# Mutating a minibinder against a bacterial putative 3-methyladenine DNA glycosylase

The target was a putative 3-methyladenine DNA glycosylase from bacteria.

Target sequence: MNKKLSRQFYRQPTLKVAKALLGKYLVRRIGQQKLVGRIVETEAYLGYQDEASHAFGKITARNEIMFALAGFWYVYLIYGIFSCLNIVTQEKGFPAAVLIRALEPIEGIGTMKRLRKKSNLRDLSSGPGKLCQALKIDRSLNKTKAFGQNCCLWIEQRKEPNNFKIGSSGRIGVDYAGPYWASRPWRFFIKNNQFVSKK

Starting binder sequence: DEELKKKVAKMLEEAMKKVKKEGKAIVTMTADEFLEFQKQVPEKYLKQVLMFSQWSEDGKTVTIIFVPMTATDEQIEKALR

Backbone model:
């Protein structure tokens, strides 16, 4: 009963996608093995208007294409070593994206523990760099599809009740974007969830 | 081409009036109208309104939702519903 999200799901407004991804499942396939985490925290970035976004003001021709293709992964490094996983949303003329910030580990936990060299469940995927390491996500997945056939990283809906409450706050680490954009409550999370990266 | 430019200019003018009067505007365009729309949206509007988009499944139309930059988070949520 698991349904991989279609490209059309990602072609919606970014704020809508960011909220709707909460409680859905990020699936990483490596050979015969699946690593699965439930998405508990996201952030929305609204294209070239948003001064906190990578797309603000300085879009190169190469980067512009990546931000214009909804349903494609955008994976980049920070501090030279940590991956951040984004899914491109909206599309054409509005290069917007959702950052996946934290997961609850669901399947393949033994492998996640080995990849993270951590034994505590809350230490596996409770942060953007942590989840990428736990699910073996790196820049080799940049510009790849999250939909359709032959993808090795996708998001799926599973048939479970949505009995959680959604919280919102300012996005983490965006004070440089000035008061208007830094104050946007475009970080979304499952309230009272132990796997959220910041309380 | 001149007819497309005039049609899109009228759509934009009407959308901005609705934003000022009603706090939002929702406009549906063909793909060709959207390409022309992108040429006509001046820099000042990009700093006065937030724009969100949703493409149809067949990719032939796009719906653009406008809200003022001053909109509350509740107003934005309602507009995107």
């Amino acid at each position: 009963m698991n349904k991989k999200l279609s490209r059309q799901f990602y072609r919606q407004p970014t704020l809508k996608v960011a909220k709707a991804l909460l409680g859905k499942y990020l699936v990483r396939r490596i050979g015969q093995q699946k690593l699965v985490g439930r998405i508990v925290e996201t952030e929305a970035y609204l294209g070239y208007q948003d001064e906190a976004s990578h797309a603000f003001g300085k879009i190169t021709a190469r980067n512009e294409i990546m931000f214009a293709l909804a349903g494609f992964w955008y994976v980049y490094l920070i501090y030279g070593i940590f991956s951040c996983l984004n899914i491109v949303t909206q599309e054409k003329g509005f290069p917007a994206a959702v950052l996946i910030r934290a997961l609850e580990p669901i399947e393949g936990i033994g492998t996640m523990k080995r990849l993270r060299k951590k034994s505590n469940l809350r230490d596996l995927s409770s942060g953007p760099g942590k989840l990428c390491q736990a699910l073996k996500i790196d820049r080799s997945l940049n510009k790849t599809k999250a939909f359709g056939q032959n993808c090795c990283l996708w998001i799926e809906q599973r048939k479970e009740p949505n009995n959680f409450k959604i919280g919102s706050s300012g996005r983490i680490g965006v004070d440089y974007a000035g008061p208007y954009w830094a104050s946007r409550p475009w970080r979304f999370f499952i309230k009272n969830n132990q796997f959220v990266s910041k309380k | 081409d001149e007819e497309l430019k005039k049609k899109v200019a009228k759509m934009l003018e009407e959308a901005m009036k609705k934003v000022k009067k009603e706090g939002k505007a929702i406009v549906t365009m063909t793909a060709d109208e959207f390409l022309e729309f992108q040429k006509q949206v001046p820099e000042k509007y990009l700093k006065q309104v937030l724009m969100f988009s949703q493409w149809s499944e067949d990719g032939k139309t796009v719906t653009i939702i406008f809200v003022p930059m001053t909109a509350t988070d509740e107003q934005i949520e309602k507009a995107l519903r």

All structures and outcomes were computed rather than measured, with each effect judged by comparing predicted interfaces.

Round 1. P42F and D73E together strengthened the modelled interaction. In the binder's second helix, P42 had made no lasting contact, whereas F42 packed against target Y48. In the third helix, E73 kept the aspartate's contact with target P185 and added a salt bridge to R184 and a hydrogen bond to W186, plausibly through its longer reach. Either mutation could have outweighed the packing lost at binder F34, L46 and L50. This variant became the parent, the base for further mutations.

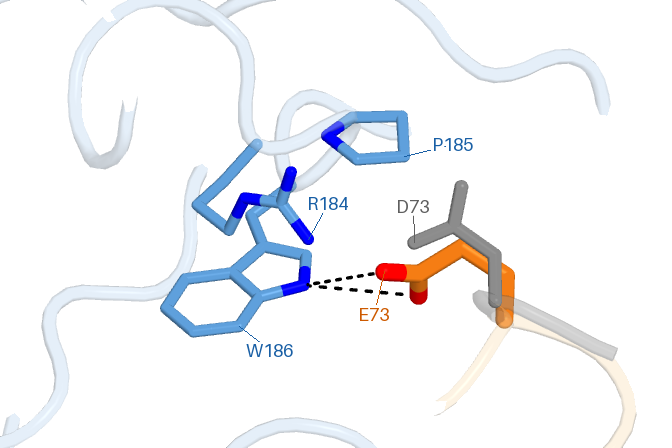
D73E, with the old side chain in gray, the new one in orange and target R184, P185 and W186 in blue. Dashes in these pictures mark polar contacts in a single prediction; a bond that most other predictions lack is treated as absent in the text.

Round 2. With F34S and R81Q, the modelled interaction grew stronger, and both were carried forward. Binder F34, in the second helix, had only grazed target K92 and F94, and neither S34 nor either residue at terminal position 81 made a steady contact. Binder Q38 gained packing against target F94, while two backbone hydrogen bonds to target Q49 disappeared. These contacts did not clearly explain the gain.

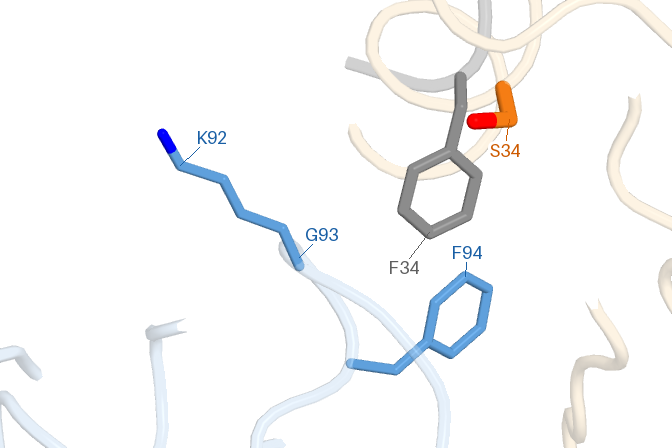
F34S beside target K92, G93 and F94.

Round 3. F52M and E57F made the modelled interaction far weaker. F52, on the binder's second strand, had rested against a hydrophobic patch of target P13, L15 and L46, while loop residue E57 only brushed target Q8. The variant could not be placed reliably on the target. Flexible methionine may have been a poor substitute for the flat ring, though E57F could have contributed.

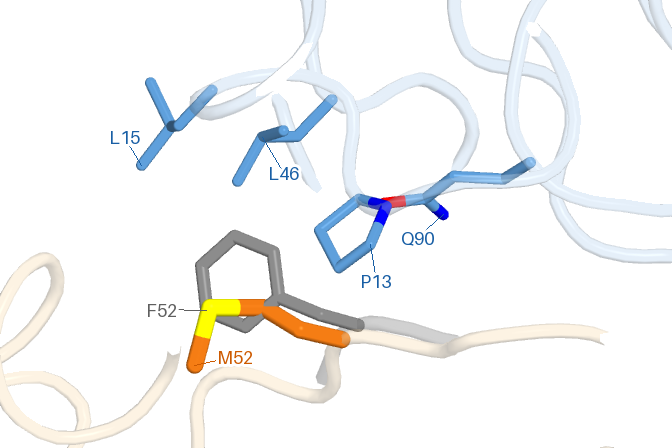
F52M laid onto the parent's pose, with target P13, L15, L46 and Q90.

Round 4. The modelled interaction weakened with S53W and W55E, both on the second strand. W53 kept the serine's contact with target F94, added packing against Q90 and G93, and hydrogen-bonded to the Q90 and E91 backbone. E55 formed salt bridges with target R11 and K92, but lost the tryptophan's backbone hydrogen bonds to Q8 and R11 and sat near the like charge of E91. These costs, with lost packing at binder Q38 and M51, may have outweighed the new bonds.

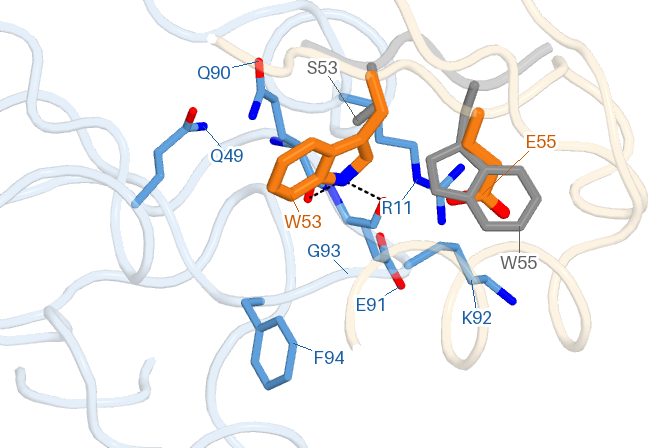
S53W and W55E among target R11, Q90, E91, K92 and F94.

Round 5. Combining L46V with F52L left the modelled interaction much weaker. In a binder loop, V46 still packed against target Q49, and both it and binder V49 gained backbone hydrogen bonds to that residue. L52 touched target P13 and L46 but no longer reached L15. This loss was the likelier cause, suggesting that hydrophobicity alone was not enough at position 52.

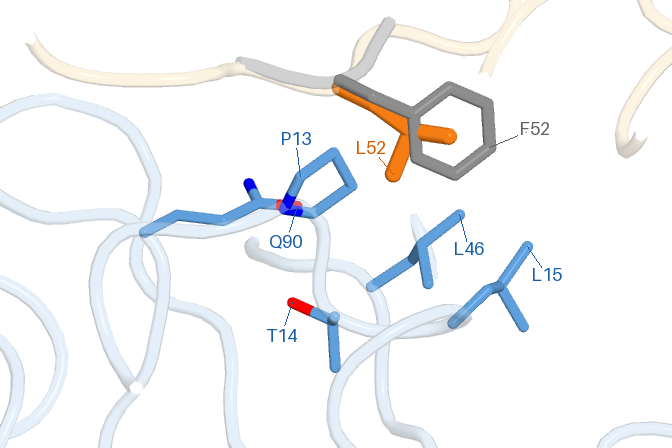
F52L near target P13, L15 and L46.

Round 6. F52A and E73P greatly weakened the modelled interaction, and no dependable binding arrangement emerged. Alanine removed the ring that had covered target P13, L15 and L46. Proline removed the carboxylate that had bonded to target R184 and W186, and might also have disturbed the third helix. The two effects could not be separated.

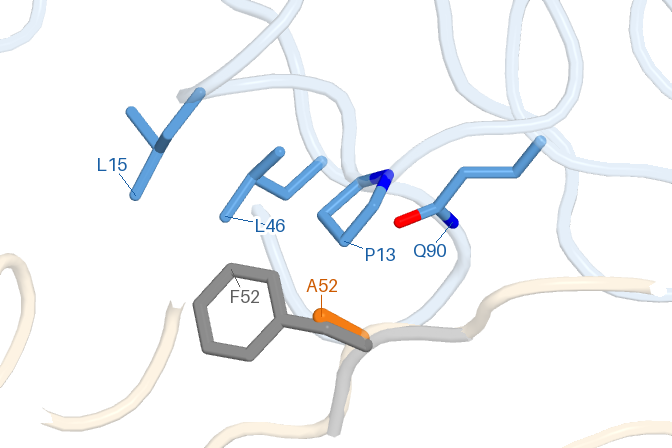
F52A with target P13, L15, L46 and Q90.

Round 7. A far weaker modelled interaction followed V49H and G59Y. Both original residues had made only marginal contact. H49, on the second strand, formed a backbone hydrogen bond to target Q49, and loop residue Y59 hydrogen-bonded to target R7, R11 and E91. However, the bond between the backbones of binder W55 and target R11 was lost. Replacing a flexible glycine may have shifted the nearby strand.

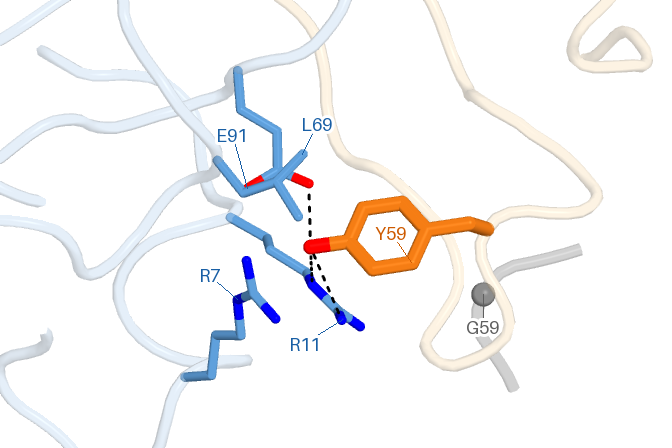
G59Y beside target R7, R11 and E91.

Round 8. L50N and S56N weakened the modelled interaction sharply, leaving the binder's placement uncertain. L50, on the second strand, had packed against target W181 and W186, whereas loop residue S56 scarcely met target Q8. A polar amide probably suited the two tryptophan rings less well than leucine did, although it was not tested alone.

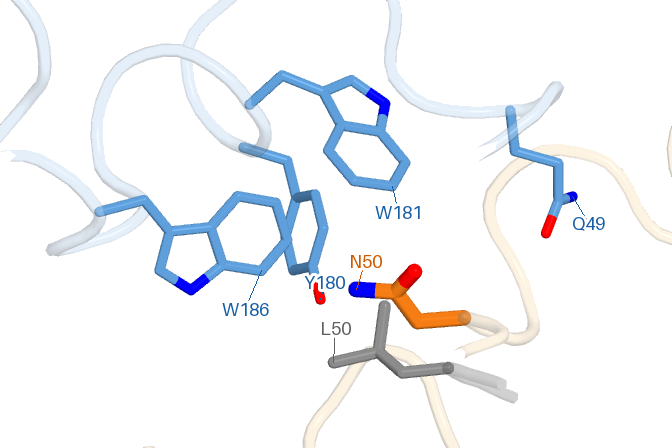
L50N with target Q49, Y180, W181 and W186.

Round 9. With L50V and L80M, the modelled interaction became much weaker. The parent's L50 had contacted target W181 and W186, and its L80, in the third helix, had lain against target P13, L15 and K16. Both replacements were hydrophobic, so shape or reach presumably mattered at one site or both. The predicted complex was too uncertain to show which.

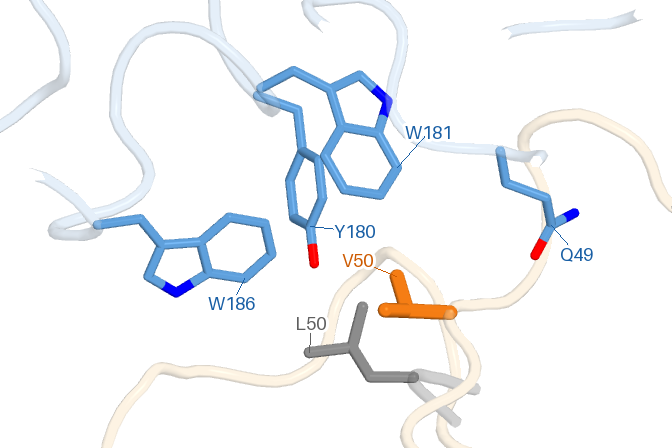
L50V near target Y180, W181 and W186.

Round 10. W55Y and E77D left the modelled interaction essentially unchanged, and the parent was retained. Y55 preserved the tryptophan's backbone hydrogen bonds to target Q8 and R11 and its packing against R11 and E91. In the third helix, D77 formed a salt bridge with target K19, which E77 had hardly touched. Binder Q38 and S53 each lost a packing contact, so gains and losses may have cancelled.

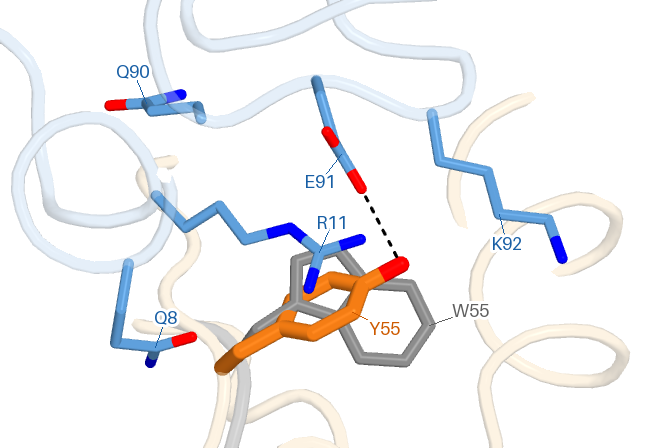
W55Y among target Q8, R11, Q90, E91 and K92.

Round 11. L50R and M69A produced a far weaker modelled interaction, with no trustworthy geometry for the complex. Arginine brought a charge to the site where leucine had met target W181 and W186. Alanine cut back a binder loop side chain that had packed against target Y180 and W181. Both mutations plausibly deprived the same aromatic cluster of nonpolar contact.

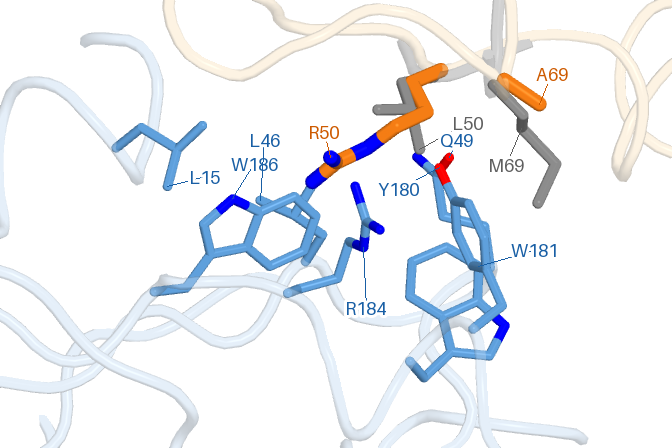
L50R and M69A laid onto the parent's pose, near target Y180, W181 and W186.

Round 12. The modelled interaction was weaker with W55F and M69Y. F55 retained the backbone hydrogen bonds and extended its packing to target Q90 and F94. Y69 kept the methionine's contacts and added a hydrogen bond to target W181. Binder S53 also gained a hydrogen bond, but binder L46 lost its packing against target Q49, and binder L50 against target W186. The local gains may have come at the expense of the wider fit.

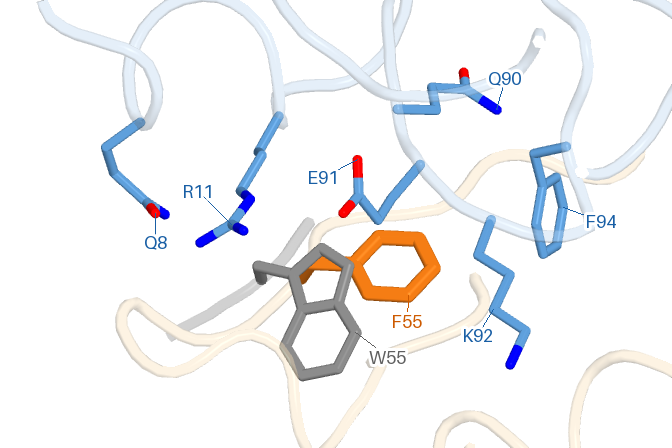
W55F with target Q8, R11, Q90, E91 and F94.

Round 13. L50V and F52Y weakened the modelled interaction severely, and the new contacts could not be established. Valine shortened the side chain facing target W181 and W186, while tyrosine added a hydroxyl to the ring facing target P13, L15 and L46. Burying a hydroxyl without a partner is costly, but L50V, also present in round 9, could have accounted for the result.

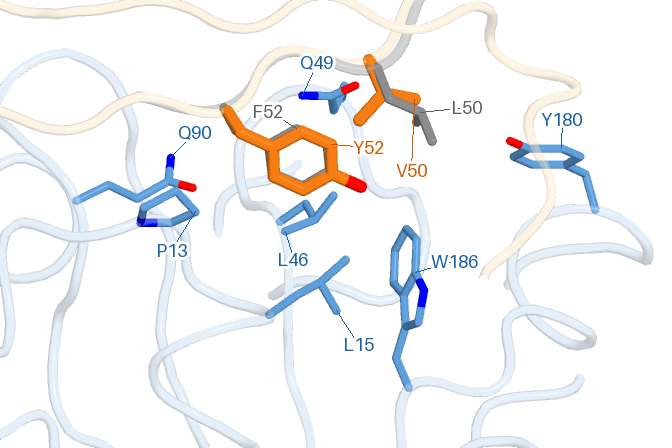
L50V and F52Y laid onto the parent's pose, with target P13, L15, L46 and W186.

Round 14. Pairing L50S with E57Y gave a much weaker modelled interaction and no credible placement of the binder. Small, polar serine was unlikely to replace leucine's packing against the target tryptophans. Because binder E57 had made so little contact, L50S was the more probable cause, though not a proven one.

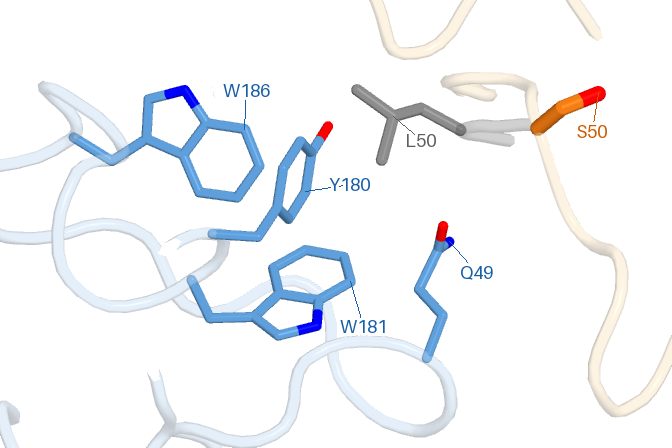
L50S laid onto the parent's pose, beside target Y180, W181 and W186.

Round 15. After S56L and L80A, the modelled interaction was far weaker. L56, like the serine, only skimmed target Q8. A80 still touched target L15 but gave up P13 and K16, and binder L50 lost its contact with target W186. The pattern suggested that leucine's bulk at position 80 helped seat the binder.

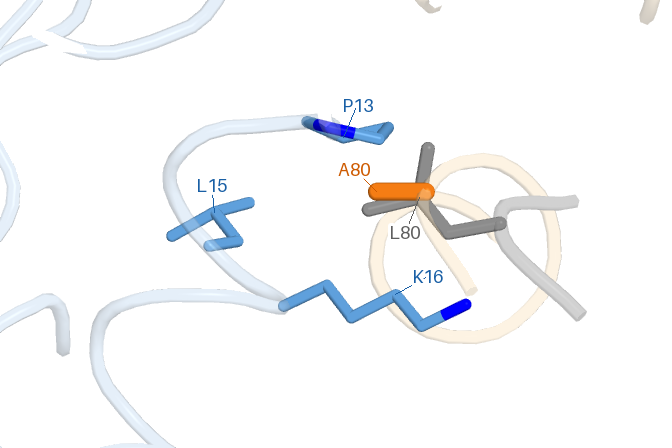
L80A with target P13, L15 and K16.

Round 16. I65Y and E77D made the modelled interaction stronger, and both were kept. On the third strand, Y65 packed against target P13, which isoleucine had barely reached, and D77 again formed a salt bridge with target K19. Binder L35 gained packing against target K92, and binder V49 regained its backbone hydrogen bond to target Q49. Since E77D had brought no net gain alongside W55Y, I65Y may have mattered more, but neither was tested alone.

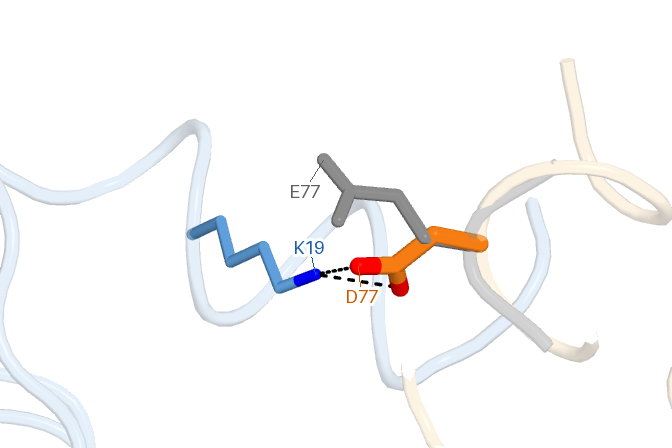
E77D beside target K19.

The best design came from round 16 and carried F34S, P42F, I65Y, D73E, E77D and R81Q. Its interface was predicted with confidence, and its modelled interaction was far stronger than that of the starting binder.

Final binder sequence: DEELKKKVAKMLEEAMKKVKKEGKAIVTMTADESLEFQKQVFEKYLKQVLMFSQWSEDGKTVTIYFVPMTATEEQIDKALQ

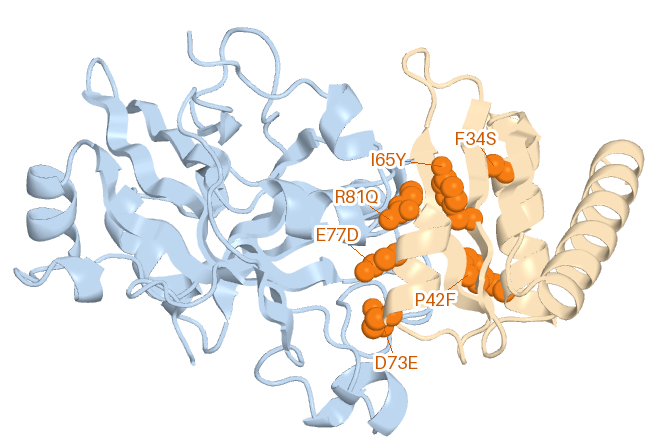
The final complex, with the target in pale blue, the binder in pale orange and side chains that differ from the start as orange spheres.

The predictions favored a binder that covered two nonpolar patches with closely fitting side chains. Binder F52 and L80, joined by Y65, covered the patch around target P13 and L15, while binder L50 and M69 met the aromatic cluster of target Y180, W181 and W186. An aromatic residue at binder position 55, tryptophan or perhaps tyrosine, went with intact backbone hydrogen bonds to target Q8 and R11. Around this core, the favored design had F42 against target Y48, several residues against target F94, and acidic E73 and D77 paired with target R184 and K19.

The predictions disfavored every variant that replaced binder L50, F52, M69 or L80, even conservatively, although the paired mutations left individual contributions uncertain. They also argued against a negative charge near target E91, and against bulky additions at binder positions 53 and 59, whose new contacts came in variants that lost the backbone pairing with target R11.